# Substitutions in a minibinder against FliW

The target was FliW, a bacterial flagellar assembly factor. Its site combined hydrophobic strand residues, including Phe59, Ile97 and Val99, with loops bearing Phe26, Phe28, His101, Phe136 and Arg137.

Target sequence: MEIQTQYFGNISCSENELIHFSDGLFGFTHLKNYVPLAFQDNSDALICLQSVEDFHVSFILMNPFQLYADYAPVLSEEDRKFLNVSQDEDGISYYVICVIHDSMDQSTVNLKCPIAVNVENREARQVILDNPLYQFRHLIKDFVKKGD

Starting binder, 85 residues: MKKFKKFYNKEFLKILKKRAKEVAENKEGQSKKGIKEIIQAIFQYLLLNDDEYDEELIKLAIKIVPMINSPVYEQLYEELEKLLK

Predicted complex (target, then binder):
């Protein structure tokens, strides 16, 4: 299929590249299908999650484990059942919505409400984690990158 | 990398505020699912547009969040109060 995107122009994508949100994202429950588009080849550090149903709707995602290696999301029983995954949560990839400003000092990430993707069937849900340590708005600058 | 676009949509904000006012003013006419959806929509919008907060929208969210009797939303209420600063 041919789609218009906010950052990549017009692209051709196949249905097997799509991530499906049967309940949509918060505030966008009518938009079910998204294509993830990496800003850097072979990297999931920064991804545009582009709606294939409304070109004006896209979200910037980060890999939360690259930002905060100790990130430990635990899905509720309801969310595990929705995503059809086992209690050990094998086969789930997590991404977090971020807001990037001109200054990284002002840029934020939502660690409380990640997007959980079942990697085998590409079904996904935006969830709210029950861990009080995670906030809806964390400044990205507050996560000092450890020397690797 | 090109500048990321602000998530700004005047029409979306108008529709969101209209729906939020309806929920805040008529709890009995709203399903639990509808109340959760409007809370999630408001919060996502506020987080995406974090450089200029709409105070009316935040005040509406503060009225609506207590309508959902769930422990998860206690932290949401605290976050909404922070945004009014």
């Amino acid at each position: 299929m041919e789609i218009q995107t906010q950052y990549f122009g017009n692209i051709s994508c196949s249905e097997n590249e799509l991530i499906h949100f049967s309940d949509g994202l918060f505030g966008f429950t009518h938009l079910k299908n998204y294509v993830p588009l990496a800003f850097q080849d072979n990297s999931d550090a920064l991804i545009c999650l582009q709606s294939v149903e409304d070109f004006h709707v896209s979200f910037i995602l980060m890999n939360p484990f690259q930002l905060y290696a100790d990130y430990a999301p635990v899905l509720s029983e309801e969310d595990r059942k929705f995503l059809n995954v086992s209690q050990d949560e094998d086969g789930i990839s997590y991404y977090v919505i971020c807001v990037i400003h001109d200054s990284m000092d002002q840029s934020t990430v939502n660690l409380k409400c990640p997007i959980a993707v079942n990697v085998e069937n590409r079904e996904a849900r935006q969830v709210i984690l029950d861990n009080p340590l995670y906030q809806f708005r964390h400044l990205i600058k507050d996560f000092v990158k450890k020397g690797d | 990398m090109k500048k990321f676009k602000k998530f700004y949509n005047k029409e979306f904000l108008k529709i969101l505020k209209k729906r939020a006012k309806e929920v805040a003013e008529n709890k009995e006419g709203q399903s639990k699912k509808g109340i959760k959806e409007i809370i999630q929509a408001i919060f996502q919008y506020l987080l995406l547009n974090d450089d200029e907060y709409d105070e009316e929208l935040i005040k509406l969210a503060i009225k609506i969040v207590p309508m959902i009797n769930s422990p998860v939303y206690e932290q949401l209420y605290e976050e909404l109060e922070k945004l009014l600063k």

All structures and binding changes here were computed by a structure prediction model, not measured. Each step made one substitution in the current lead, initially the starting binder.

## 1. Isoleucine in place of Lys3

Lys3, in the binder's N-terminal loop, grazed target Tyr7 and Asp102. With isoleucine there, the predicted grip loosened. Ile3 only brushed Asp102, while binder Lys6 gained a hydrogen bond to target His101. These marginal contacts did not explain the loss.

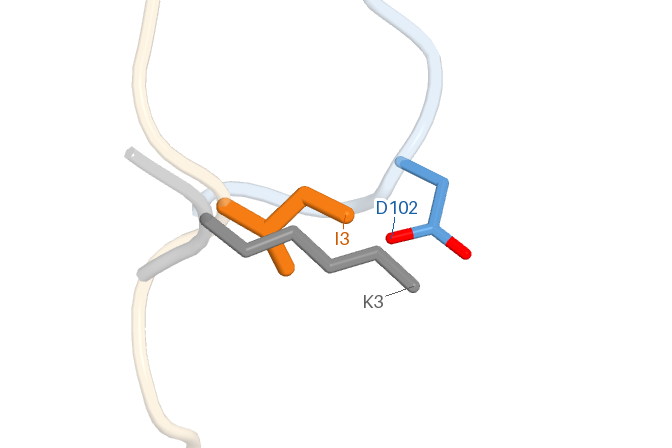
Isoleucine in place of Lys3 near target Asp102, with the old side chain gray, the new one orange and target residues blue. Dashes in these pictures mark polar contacts in a single prediction; the text goes by what most predictions agree on, which may be fewer bonds.

## 2. Asparagine in place of Val72

Val72, on binder helix 4, packed against target Ile128. Per the model, asparagine here probably lowered affinity sharply. No reliable pose emerged, so new contacts could not be read. A polar amide may have been a poor partner for the hydrophobic isoleucine.

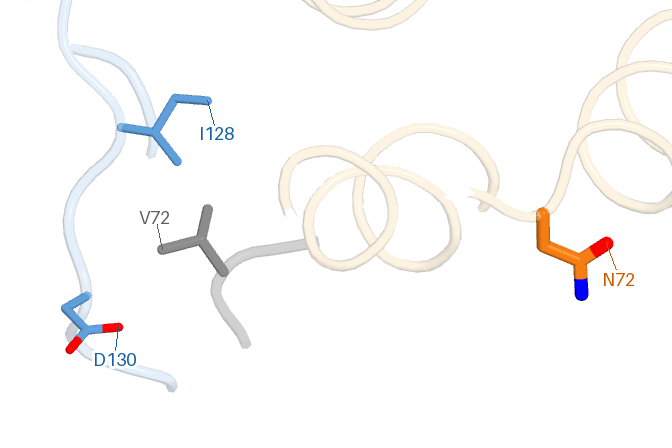
Asparagine in place of Val72, overlaid on the earlier pose, with target Ile128 and Asp130.

## 3. Serine in place of Leu47

Leu47, on binder helix 2, rested against target Phe136. Carrying serine, the binder improved in predicted binding and became the current lead. Ser47 hydrogen-bonded to the Phe136 backbone, and binder Asp50 gained packing against target Val99, His101 and Thr108. The small hydroxyl side chain likely satisfied a backbone group while letting its neighbors settle closer.

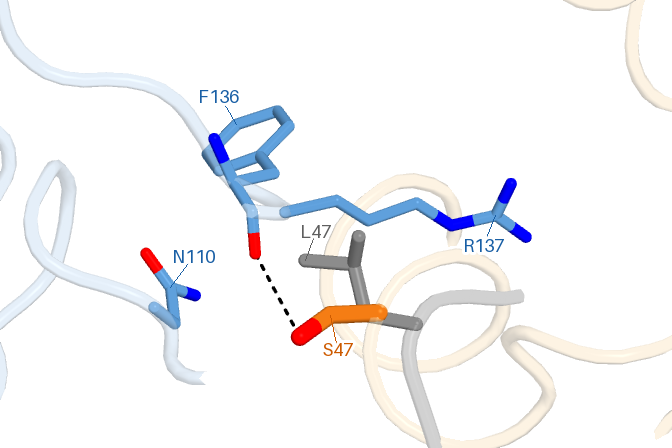
Serine in place of Leu47, with target Asn110, Phe136 and Arg137.

## 4. Phenylalanine in place of Gln44

Gln44, on binder helix 2, packed against target Phe26 and hydrogen-bonded to its backbone and to target Gln126. Against phenylalanine, the predicted advantage went to the current lead. The ring met target Phe26, Phe28, Phe59 and Ile97, but the glutamine's hydrogen bonds vanished, as did that of binder Ser47. Extra packing apparently could not replace them.

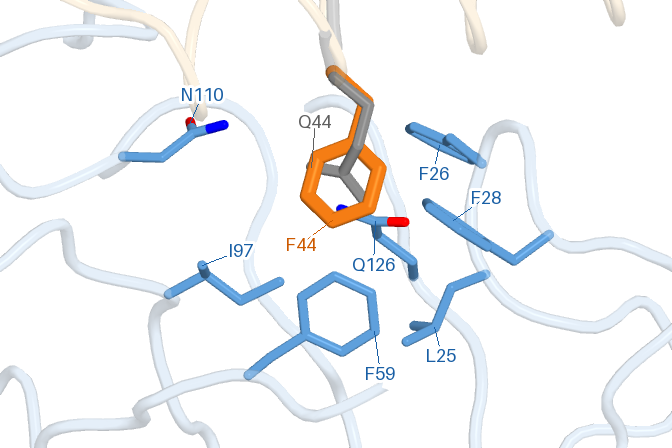
Phenylalanine in place of Gln44, with target residues including Phe26, Phe28, Phe59 and Ile97.

## 5. Phenylalanine in place of Leu76

Leu76, on binder helix 4, lay against target Lys112. Phenylalanine was a neutral change in predicted binding and was not kept. It additionally reached target Cys113, Ile128 and Phe136, but binder Val72 and Gln75 lost contact with target Asp130. Gains and losses may have canceled.

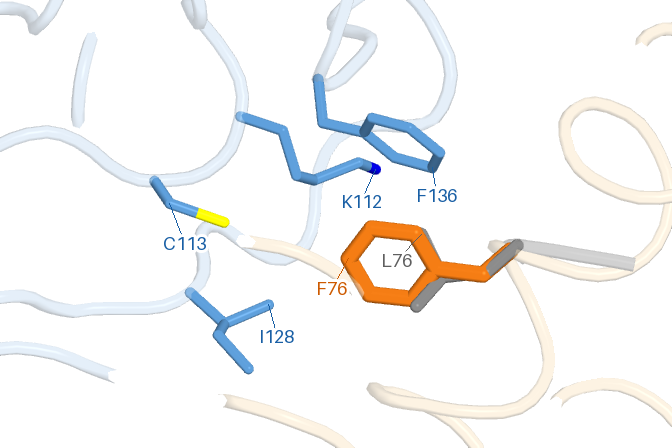
Phenylalanine in place of Leu76, with target Lys112, Cys113, Ile128 and Phe136.

## 6. Isoleucine in place of Gln44

Binder Gln44, hydrogen-bonded to target Gln126 and the Phe26 backbone, was next changed to isoleucine. The modelled hold on the target weakened. Ile44 still packed against Phe26, but a hydrocarbon side chain cannot make the amide's bonds, which probably accounted for the loss.

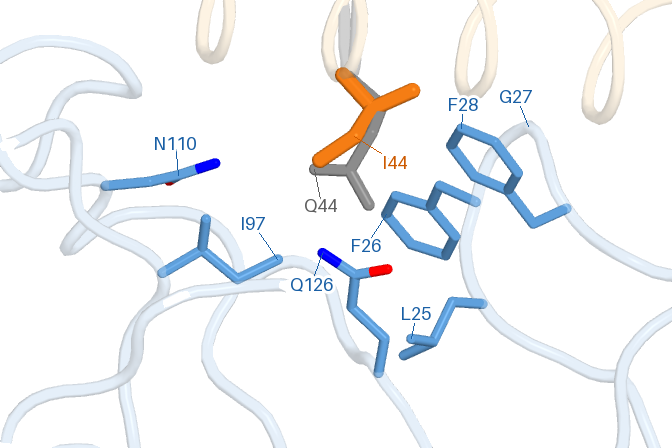
Isoleucine in place of Gln44, with target residues including Phe26 and Gln126.

## 7. Tyrosine in place of Leu48

Leu48, on binder helix 2, packed against target Phe59. According to the model, tyrosine probably reduced affinity. It lay against target Ile97 and Val99 instead, while binder Ser47 and Asp50 lost their hydrogen bonds to target Phe136 and Thr108, respectively. The larger side chain seemed to disturb the fit of its neighbors.

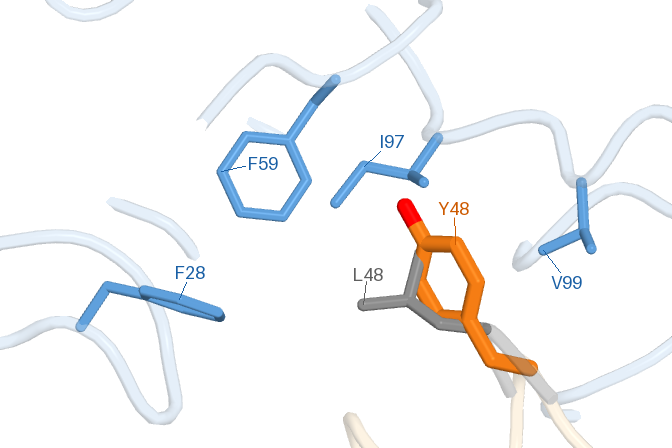
Tyrosine in place of Leu48, with target Phe28, Phe59, Ile97 and Val99.

## 8. Leucine in place of Gln44

Leucine offered a similar size to binder Gln44, without the amide that bonded to target Phe26 and Gln126. Carrying it, the binder was severely impaired in predicted binding relative to the current lead. Leu44 packed against target Phe26, Phe28 and Phe59, and binder Ser47 lost its hydrogen bond. Hydrophobic contact again seemed a poor exchange for polar anchoring.

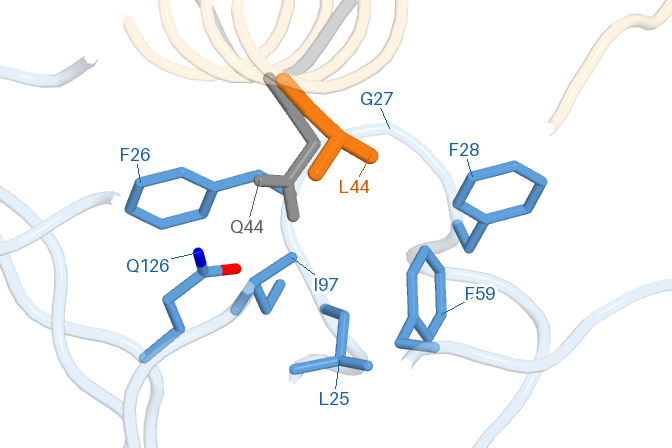
Leucine in place of Gln44, with target residues including Phe26, Phe28, Phe59 and Gln126.

## 9. Methionine in place of Phe4

Phe4, in the binder's N-terminal loop, nestled among the target's Tyr7, Phe39, Leu46, Ile60 and Ile100. Methionine versus the current lead was roughly a tie in predicted binding, and phenylalanine stayed. Met4 merely skimmed target Gln6, suggesting that the ring's extensive packing contributed less than it appeared to.

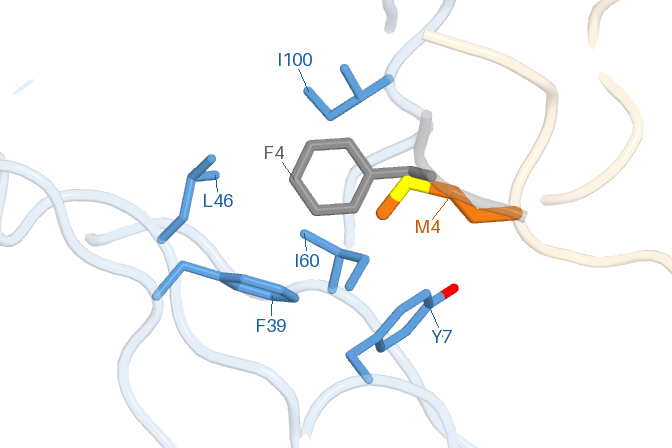
Methionine in place of Phe4, with target Tyr7, Phe39, Leu46, Ile60 and Ile100.

## 10. Arginine in place of Gln44

Arginine replaced the neutral amide of binder Gln44, the partner of target Phe26 and Gln126, with a longer, charged group. The computed result was a large setback, and the model could not place the binder with confidence. Arginine can donate hydrogen bonds, but its length and charge presumably did not suit these largely hydrophobic surroundings.

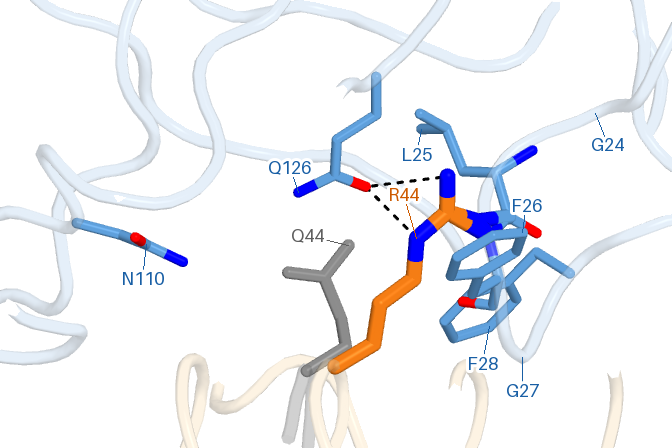
Arginine in place of Gln44, with target residues including Phe26, Phe28 and Gln126.

## 11. Arginine in place of Gln40

Gln40, a turn earlier on binder helix 2, leaned on target Phe26. With arginine, the predicted grip stayed about as it was, and the current lead stood. Arg40 also packed against Phe26, a contact that either side chain's aliphatic stem could plausibly supply.

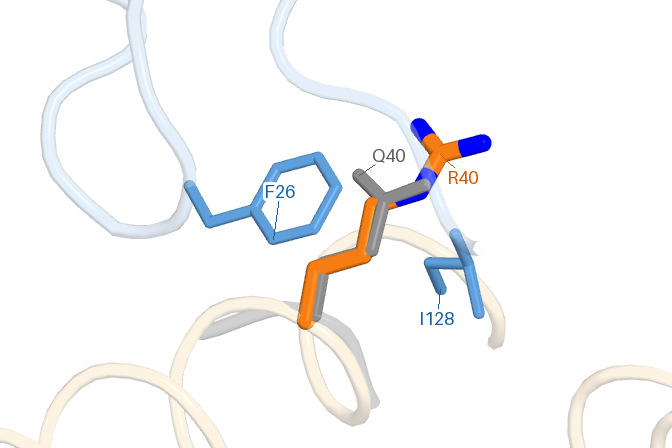
Arginine in place of Gln40, with target Phe26 and Ile128.

## 12. Arginine in place of Lys6

Lys6, in the binder's N-terminal loop, made slight contact with target His101. Per the model, arginine probably left affinity unaltered, and it was not adopted. Arg6 hydrogen-bonded to His101 and packed against target Val99, but such contacts from a possibly flexible loop may have been worth little.

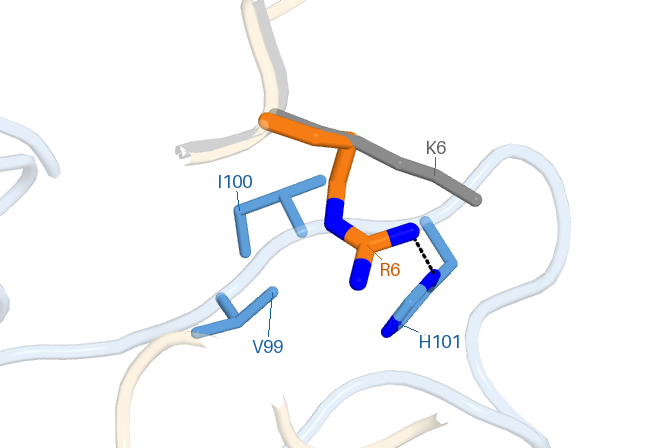
Arginine in place of Lys6, with target Val99, Ile100 and His101.

## 13. Arginine in place of Leu48

Binder Leu48, seated against target Phe59, was changed to arginine. The variant was greatly impaired in predicted binding. Arg48 hardly reached target Val99, and binder Ser47 and Asp50 lost their hydrogen bonds to target Phe136 and His101, respectively. As with tyrosine, leucine's fit was lost, and a charge on this hydrophobic patch likely added to the cost.

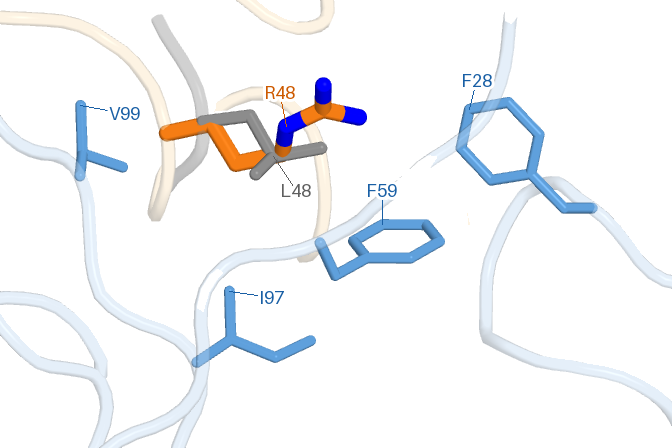
Arginine in place of Leu48, with target Phe28, Phe59, Ile97 and Val99.

## 14. Histidine in place of Tyr73

Tyr73, on binder helix 4, packed against target Ile128. With histidine, the predicted advantage went to the variant, which became the current lead. His73 had no persistent target contact, while binder Leu83 gained packing against target Phe136. The smaller ring may have let the helix reseat, though the contacts left the cause uncertain.

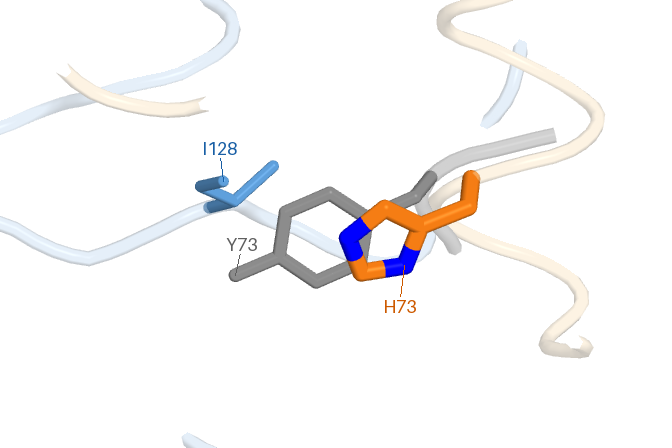
Histidine in place of Tyr73, with target Ile128.

## 15. Proline in place of Asp50

Asp50, in the binder loop after helix 2, packed against target Val99, His101, Thr108 and Arg137, and hydrogen-bonded to His101 and Thr108. Proline was a predicted setback. It kept most of the packing but none of those bonds, and the backbone of binder Leu46 lost its bond to Arg137. Binder Asp51 bonded to His101 instead, apparently too little to offset the missing carboxylate and stiffer loop.

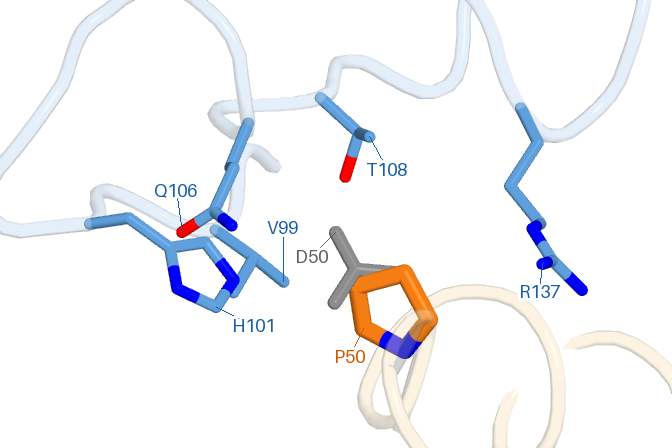
Proline in place of Asp50, with target residues including Val99, His101, Thr108 and Arg137.

## 16. Glutamine in place of Lys3

Binder Lys3, only lightly touching target Tyr7 and Asp102, was changed to glutamine. The modelled grip was essentially unchanged, so lysine stayed. Gln3 made no lasting contact, and binder Phe4 lost its packing against target Tyr7, Phe39 and Ile100. As in step 9, that packing seemed dispensable.

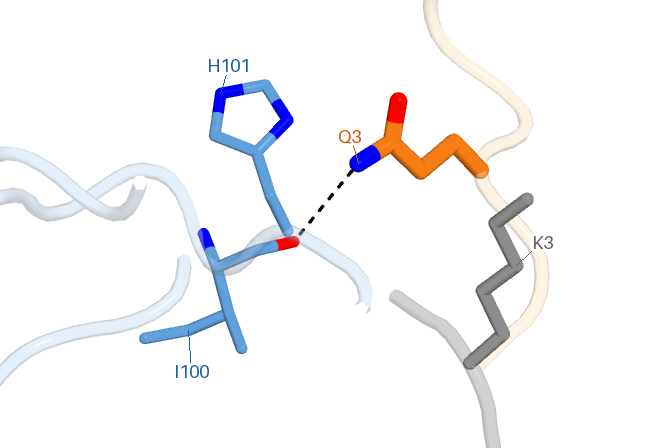
Glutamine in place of Lys3, with the old binder overlaid on the new pose near target Ile100 and His101.

## 17. Leucine in place of Ser47

Binder Ser47, hydrogen-bonded to the backbone of target Phe136, was returned to leucine with His73 now present. Per the model, this probably lowered affinity steeply, and serine stayed. Leu47 packed against target Phe136 and Arg137, but the bond disappeared and binder Asp50 lost packing against target Val99 and His101. This mirrored step 3 and supported the same explanation.

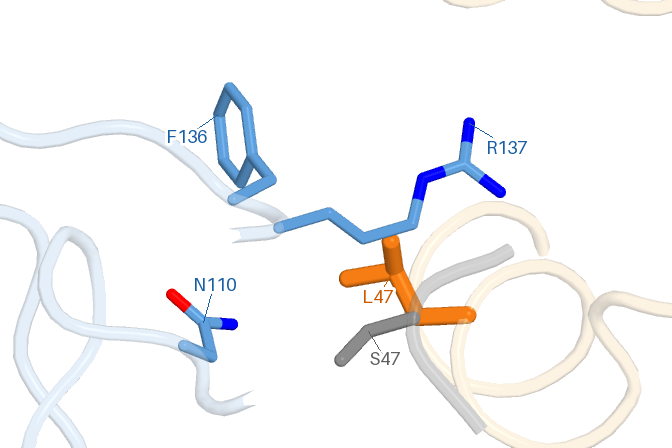
Leucine in place of Ser47, with target Asn110, Phe136 and Arg137.

## The final design

The best design carried serine in place of Leu47 and histidine in place of Tyr73. Its interface was confidently modelled, and its predicted binding was far better than the starting binder's.

Final sequence: MKKFKKFYNKEFLKILKKRAKEVAENKEGQSKKGIKEIIQAIFQYLSLNDDEYDEELIKLAIKIVPMINSPVHEQLYEELEKLLK

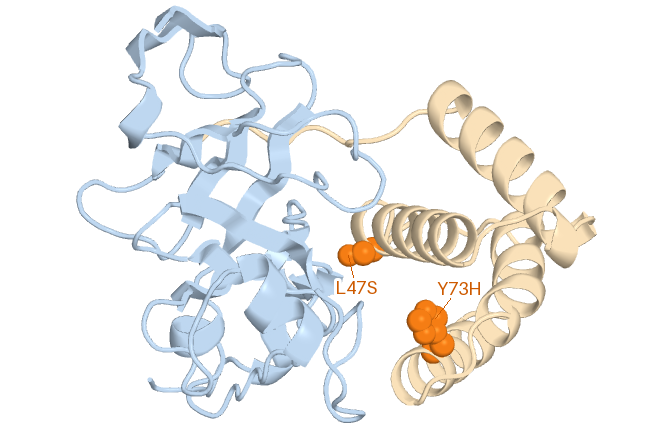
The final complex, with the target pale blue, the binder pale orange and the side chains that differ from the start as orange spheres.

## What the predictions favored

The predictions favored precise polar contacts along binder helix 2 and the following loop: glutamine at 44 for target Gln126 and the Phe26 backbone, a small serine at 47 for the Phe136 backbone, and aspartate at 50 for His101 and Thr108. Aliphatic side chains suited the hydrophobic spots, with binder Leu48 on target Phe59 and binder Val72 on target Ile128. Histidine was preferred to tyrosine at binder position 73, despite making no steady contact.

Binder positions 4, 6, 40 and 76 tolerated the substitutions tried, and position 3 accepted glutamine but not isoleucine. The predictions argued against hydrophobic residues or arginine at 44, leucine at 47, tyrosine or arginine at 48, proline at 50 and asparagine at 72. Added hydrophobic packing did not pay where it displaced the central hydrogen bonds.